Mutating a minibinder against a superfamily II helicase

The target was a DNA or RNA helicase of superfamily II.

Target sequence: MDKPLVGLEDEYPLDLYCAYTFDQILVALGKHTEQKRSSFREGVLYLAEKKLDVFFVTLNKSEKDYSPSTMYQDYSISEELFHWQSQSRTTEESLTGQRYLNQVASDGKVLFFVREYKKEGAFASPFTCIGFADFQSHYGSAPISIVWKMKEPLPGFVMKKTVKV

Starting binder: MRRALRRFYERLKRLRGGDPEGVIRILRELLEVMSSIYYRVFGSFYIRFQKTRNPRLFIRQLRRFLRFLYRRER

This is the structural model for those sequences.
Amino acid sequence: MDKPLVGLEDEYPLDLYCAYTFDQILVALGKHTEQKRSSFREGVLYLAEKKLDVFFVTLNKSEKDYSPSTMYQDYSISEELFHWQSQSRTTEESLTGQRYLNQVASDGKVLFFVREYKKEGAFASPFTCIGFADFQSHYGSAPISIVWKMKEPLPGFVMKKTVKV
Amino acid sequence: MRRALRRFYERLKRLRGGDPEGVIRILRELLEVMSSIYYRVFGSFYIRFQKTRNPRLFIRQLRRFLRFLYRRER
């Protein structure tokens, strides 16, 4: 009620903090063919023509859907900082890893879509747009752990108590 | 497809925000002519509109999608 609707760039028909199905996000990003859907099984999509990395995150991962090593690896640190882990095969030295690490310097964009659970009953849960982010810091390789600084505050369902590290 | 998307967009713009039956009618007609991924996109709008607690926000999202798609079709 108190916050105005914040559209992303005019290019995308997506509003910050609004929920969208996977198909709606694909169409909004210009990926409107069936043959591109399988690439999203790992939660990442890169649109080279837009210099845009799109991340799809499920916060409450089950062992049936994810490996134990990736369970609960994506979480909020604060209202502005979001911890995210790359695909397990992505090294710091790889083209993909370097793109993440150099995102700001290369004028790349990172866009996050986050959901709490993979399913709501019989249907896949929609993702909430939590907006654009910039690389802040990283550690590790294969996978790389990255702290992203969100351009807008994280919504309440994403927020977690800060975990001491 | 472009002409159809434009007609639905213009019809939606003319509705006042408090006409949920009008929006449902538009969505039903839209689904009769959409196929493939567009059918799933607008089908999702149809299902979720009936359950939303924020119809004005939903109508804004639908309007943005229609405008976006209409402008990008050849």
């Amino acid at each position: 009620m108190d916050k105005p609707l914040v559209g992303l760039e005019d290019e995308y028909p997506l509003d910050l903090y609004c929920a969208y199905t996977f198909d709606q996000i694909l169409v909004a990003l210009g990926k409107h063919t069936e043959q591109k859907r399988s690439s999203f099984r790992e939660g990442v999509l890169y649109l080279a023509e837009k210099k845009l990395d799109v991340f799809f995150v499920t916060l409450n991962k089950s062992e049936k859907d994810y490996s134990p090593s990736t369970m609960y690896q994506d979480y909020s640190i604060s209202e502005e900082l979001f911890h995210w882990q790359s695909q397990s095969r992505t090294t710091e030295e790889s083209l993909t890893g370097q793109r993440y690490l150099n995102q700001v310097a290369s004028d790349g964009k990172v866009l996050f879509f986050v959901r709490e659970y993979k399913k709501e009953g019989a249907f896949a849960s929609p993702f909430t747009c939590i907006g654009f982010a910039d690389f802040q810091s990283h550690y590790g390789s294969a996978p790389i752990s990255i702290v992203w600084k969100m351009k807008e505050p994280l919504p309440g369902f994403v927020m977690k108590k800060t975990v001491k590290v | 497809m472009r002409r159809a998307l434009r007609r639905f967009y213009e019809r939606l713009k003319r509705l006042r925000g408090g006409d949920p039956e009008g929006v449902i009618r538009i969505l039903r007609e839209l689904l009769e002519v959409m196929s493939s991924i567009y059918y799933r996109v607008f089908g999702s709008f149809y299902i979720r509109f009936q359950k939303t607690r924020n119809p004005r926000l939903f109508i804004r999202q639908l309007r943005r999608f229609l405008r976006f798609l209409y402008r990008r079709e050849r």

All structures and binding effects here were computed, and would take experiments to confirm.

The first variant was Y38N+L57D+F68M. In the starting binder, the initial parent sequence, Y38 grazed target V27 and H32, L57 lay against L5 and C18, and F68 against E11, P13 and A28. With these mutations, the binder was predicted to rank far below the parent sequence. No reliable bound structure emerged, perhaps partly because aspartate put a charge against a nonpolar patch.

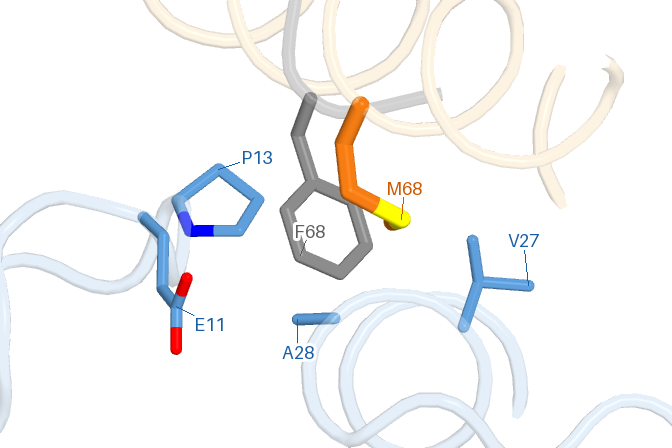
F68M near target E11, P13, V27 and A28, with the old side chain gray, the new one orange and target residues blue. Only one of the repeated predictions is pictured each time, with dashes for its possible hydrogen bonds; some don't hold up in repeat predictions, and the text doesn't count them.

F45Y+F65K replaced two phenylalanines: F45 rested on target Q24, and F65 sat among P13, L14, Y20, Q24 and A28. Predicted binding got much worse, with no dependable placement. Burying a lysine in that largely hydrophobic pocket was probably costly.

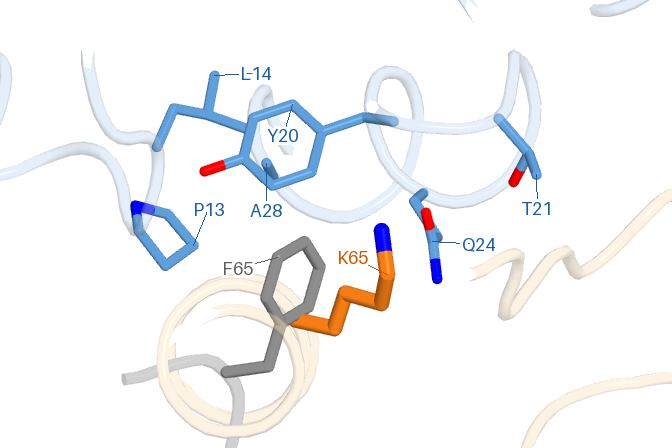
F65K laid onto the earlier pose, near target P13, L14, Y20 and A28.

In R40E+R60L+F68I, the old R40 had formed salt bridges with target D23 and E34, while R60 paired with D15 and touched L5. Computed affinity decreased. E40 only brushed target D23, L60 kept just L5, and I68 met Y12 and P13, while backbone hydrogen bonds shifted elsewhere. Losing positive charge beside an acidic surface was a plausible cause.

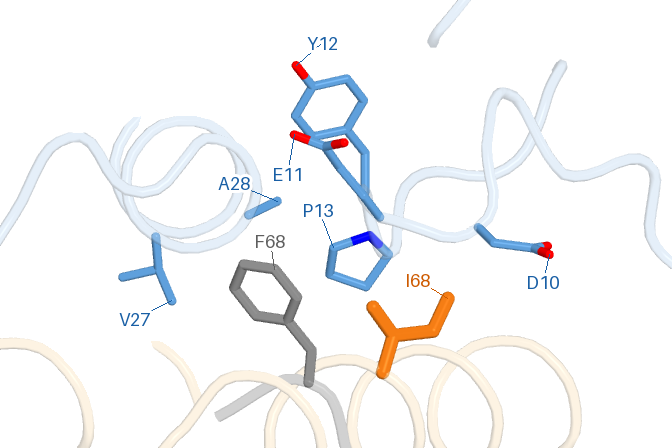
F68I with target E11, Y12, P13 and A28.

F45D+F65M+L69D changed F45 and F65, both on target Q24, plus L69, which leaned on V27. The binder ranked far below the parent sequence in the predictions and found no clear pose. Two new carboxylates likely made poor substitutes for hydrophobic packing.

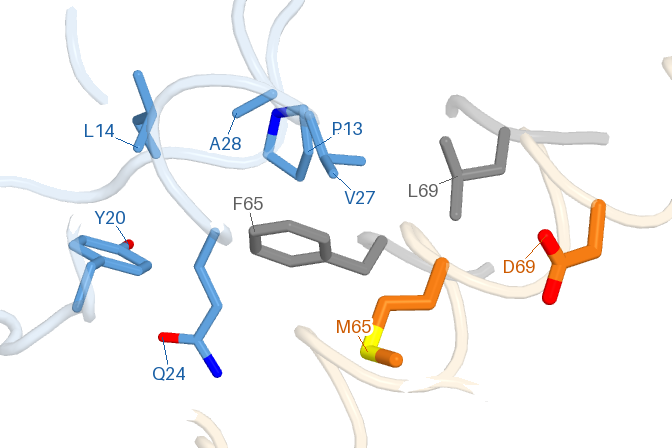
F65M+L69D with target P13, Y20, Q24 and V27.

I37T+R60V+F68K altered I37, which lay against target D23, V27 and H32, along with the binder's contacts to D15 and P13. Modelled binding got much worse, leaving the docking uncertain. Reduced nonpolar contact and a missing salt bridge may both have contributed.

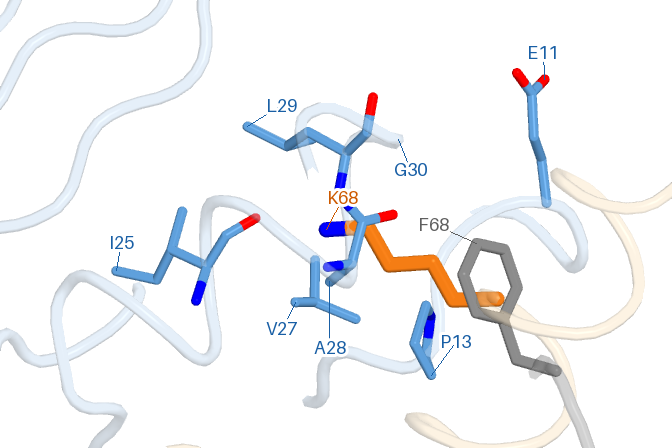
F68K superimposed on the earlier pose, near target E11, P13 and A28.

R48T+F65K+F68V replaced R48, a hydrogen bond donor to the target's A19 backbone, and both rings touching P13. Predicted affinity fell sharply, and no convincing complex formed. Lysine and valine presumably could not cover the surface those rings had covered.

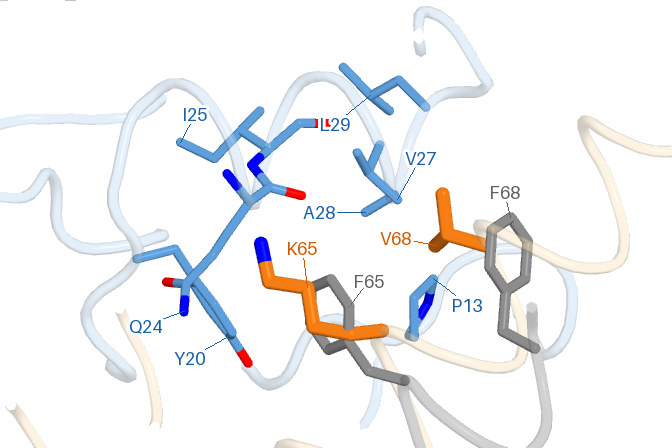
F65K+F68V laid onto the earlier pose, near target P13, Y20, Q24 and A28.

R40K+R60Q+Q61Y changed two salt-bridging arginines and Q61, which touched target C18 and hydrogen-bonded to Y20. The computed ranking was far below the parent sequence, without a settled pose. Tyrosine may have been too bulky there, and glutamine could not supply the charge facing target D15.

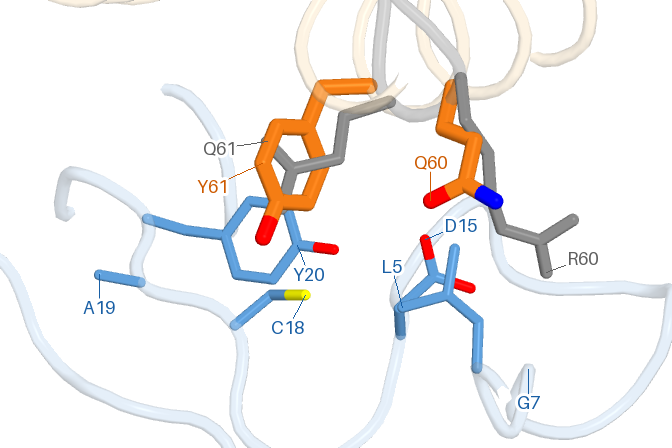
Q61Y+R60Q overlaid on the earlier pose, near target L5, D15, C18 and Y20.

R64N+F65E altered the pocket phenylalanine and R64, which paired with target D15, lay on P13 and hydrogen-bonded to the Y12 and L14 backbone. Expected binding got far worse, with no trustworthy placement. Asparagine probably lacked the reach for that network, and glutamate would be costly to bury.

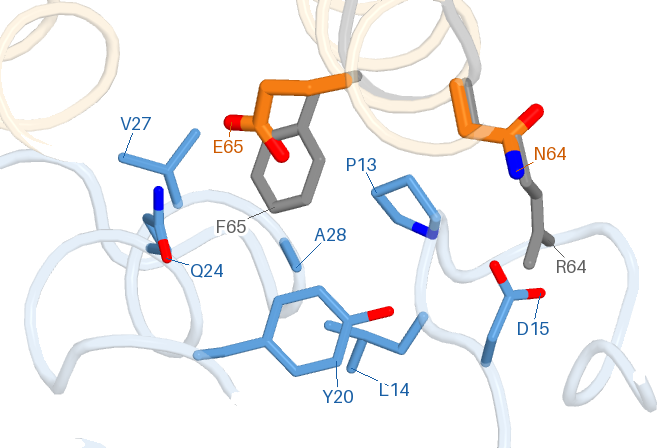
R64N+F65E laid onto the earlier pose, near target P13, L14, D15 and Y20.

I37H+S44T+R48I changed the binder's contacts with target V27 and A19, plus S44, which skimmed T21 and Q24. Modelled affinity dropped steeply, and the binding mode was unresolved. Isoleucine could not replace arginine's hydrogen bond, though any of the three mutations might have been responsible.

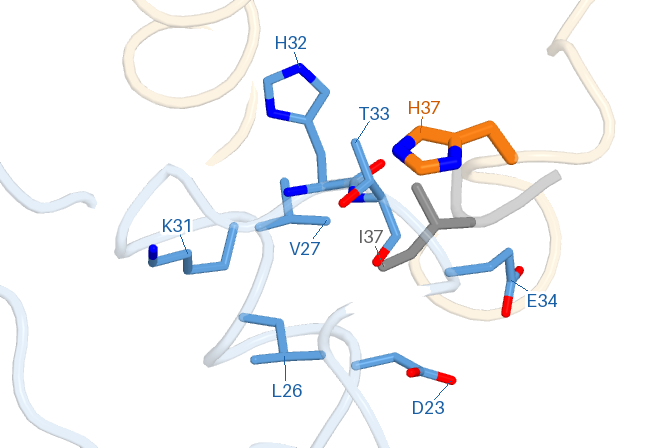
I37H superimposed on the earlier pose, near target D23, V27 and H32.

Y38N+R64I removed a light contact with target V27 and H32 and the arginine holding the Y12 to D15 loop. The binder was predicted to fall far below the parent sequence, with no reliable pose. The loss of R64's polar network seemed the likelier cause, though Y38N was not tested alone.

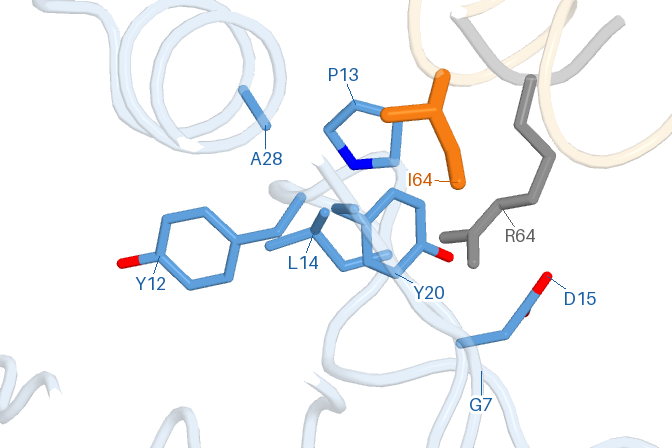
R64I overlaid on the earlier pose, near target Y12, P13, L14 and D15.

R64F+F65I+F68M replaced three residues that all touched target P13. Computed binding got much worse, and no clear complex emerged. Hydrophobicity alone apparently could not stand in for the original shapes and hydrogen bonds.

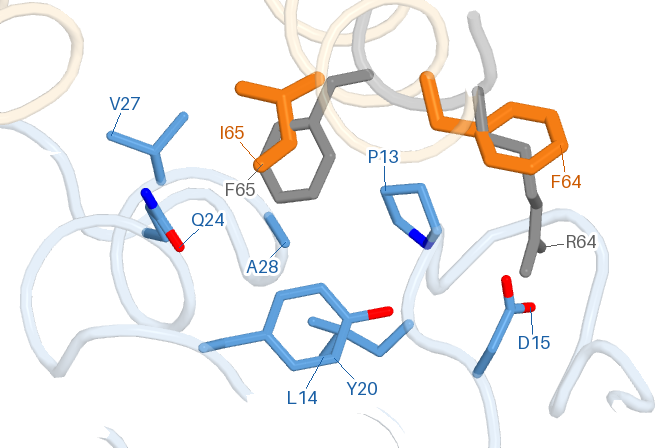
R64F+F65I with target P13, L14, D15 and Y20.

In S36G+R48Q+P55A, the old S36 had grazed target E34, R48 had bonded to the A19 backbone, and P55 had no steady contact. Predicted affinity increased, and this became the parent sequence. Q48 hydrogen-bonded to target Q24, G36 and A55 made no lasting contacts, and binder Q61 lost its packing on Y20. The new bond may have helped, as may removing a proline from helix 4, but their effects could not be separated.

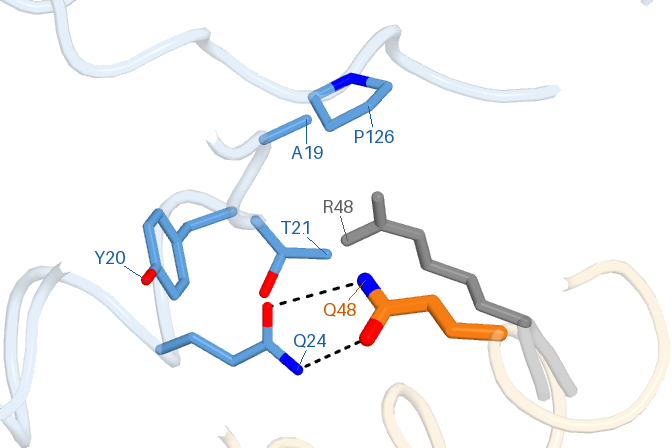
R48Q with target A19, Y20, T21 and Q24.

Y38E+F45L+R60Y changed Y38, now resting on target V27, F45 on Q24, and R60 on L5 and D15. The binder's predicted rank was far below the new parent sequence. E38 lost contact, L45 scarcely reached target Q24, and Y60 touched and hydrogen-bonded to D15. Binder R64 also lost its bond to target L14, and F65 its contact with A28. Thinner packing and the lost salt bridge probably added up.

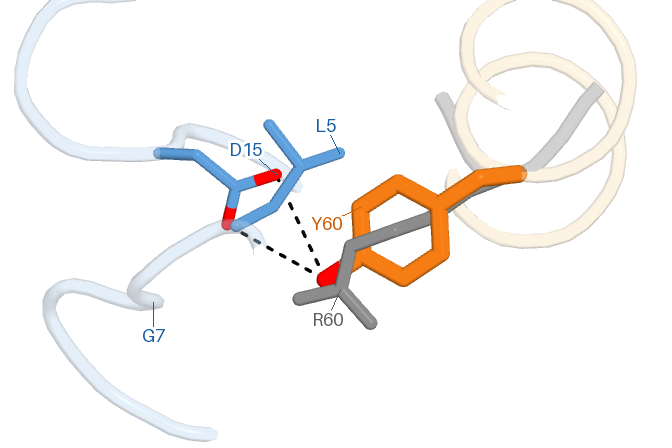
R60Y with target L5, G7 and D15.

Y39R+S44G changed Y39, which had no stable target contact, and S44, lightly touching T21 and Q24. Modelled binding stayed about where it was, so the parent sequence was kept. R39 stayed off the target and G44 still skimmed the same residues, while binder Q48 gained a bond to the A19 backbone. Both mutated positions seemed peripheral.

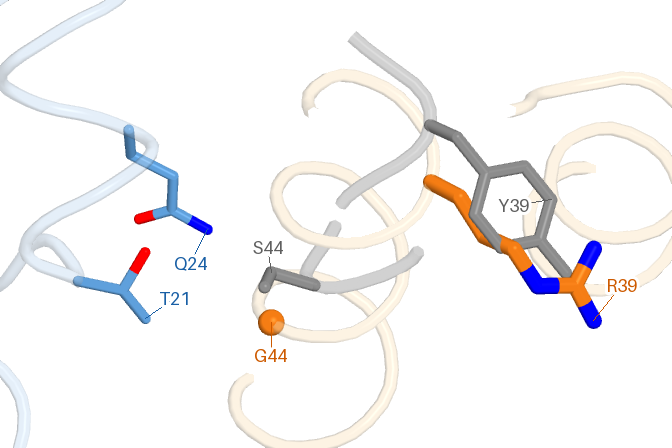
S44G+Y39R with target T21 and Q24.

Y38I+V41D+F65H altered Y38 on target V27, F65 in its pocket, and V41, which nestled against D23, Q24 and V27. Computed affinity decreased greatly, with no dependable pose. An aspartate beside target D23 would likely be repelled, and histidine may have been too polar for the pocket.

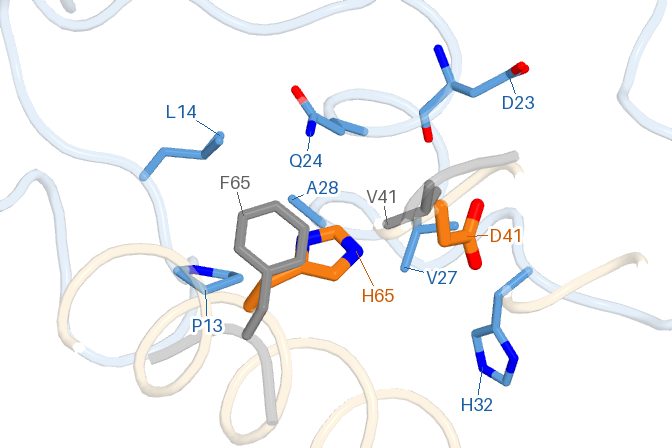
F65H+V41D laid onto the earlier pose, near target P13, D23, Q24 and V27.

Y70A+R72Q replaced Y70, which made no steady contact, and R72, which hydrogen-bonded to target H32. The binder was predicted to rank above the parent sequence and took its place. Neither new residue held onto the target. Binder Q61 gained a hydrogen bond to target D15 and regained packing on Y20, while I37 lost H32. These contacts did not clearly explain the gain, which may have been indirect.

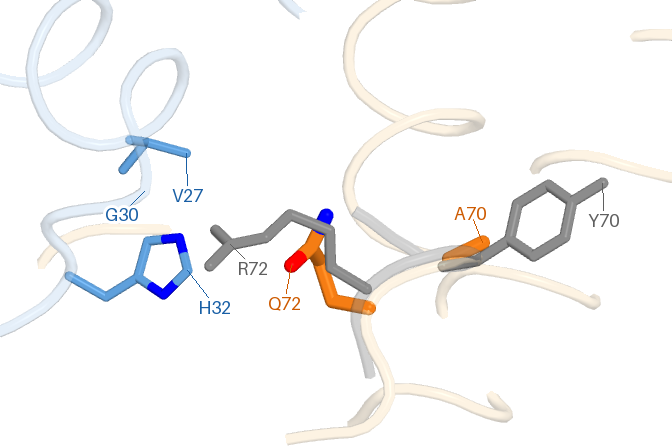
R72Q+Y70A with target V27, G30 and H32.

F45A+Q48V+F65Y changed three residues that met target Q24, the rings by packing and Q48 by a hydrogen bond. Predicted binding got far worse, and the binder could not be placed reliably. Stripping contacts from Q24 and pushing a hydroxyl into the pocket were both plausible causes.

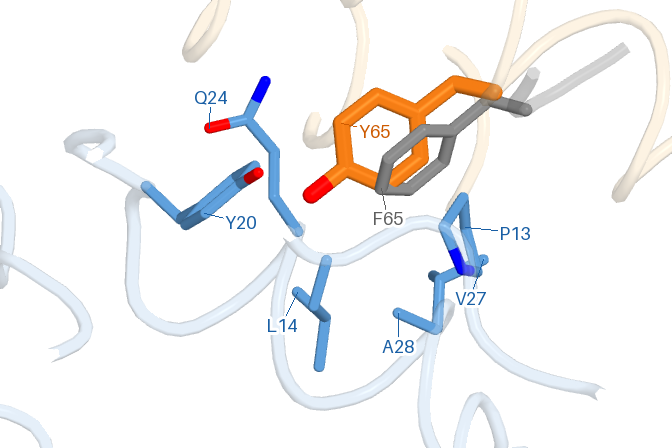
F65Y with target P13, Y20, Q24 and A28.

The best design overall was S36G+R48Q+P55A+Y70A+R72Q, predicted to bind far better than the start, with a confidently modelled interface.

Final binder: MRRALRRFYERLKRLRGGDPEGVIRILRELLEVMSGIYYRVFGSFYIQFQKTRNARLFIRQLRRFLRFLARQER

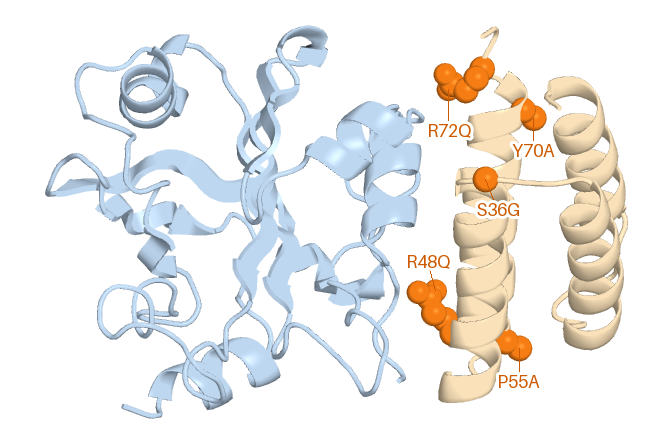
The final complex, with the target pale blue, the binder pale orange and side chains that differ from the start as orange spheres.

For this target, the predictions favored a hydrophobic center on binder helices 3 and 4. Aliphatic I37, V41 and L69 covered target V27, and L57 covered L5 and C18. Among the aromatics, Y38 lay on target H32, F45 on Q24, F68 on P13 and A28, and F65 among P13, Y20, Q24 and A28.

Around that center, they favored positive side chains facing target acids: R40 with D23 and E34, K51 with E120, and R60 and R64 with D15, the latter also holding the loop backbone. Glutamines suited binder positions 48, bonding to target Q24, and 61, bonding to D15 and Y20.

They disfavored putting charged or polar residues into the hydrophobic center and giving up the salt-bridging arginines. Every variant that replaced binder R64 or F65 was predicted to be far worse, even with conservative substitutions at 65, although other mutations always came along. The predicted gains came from changes at or beyond the rim that left the center intact.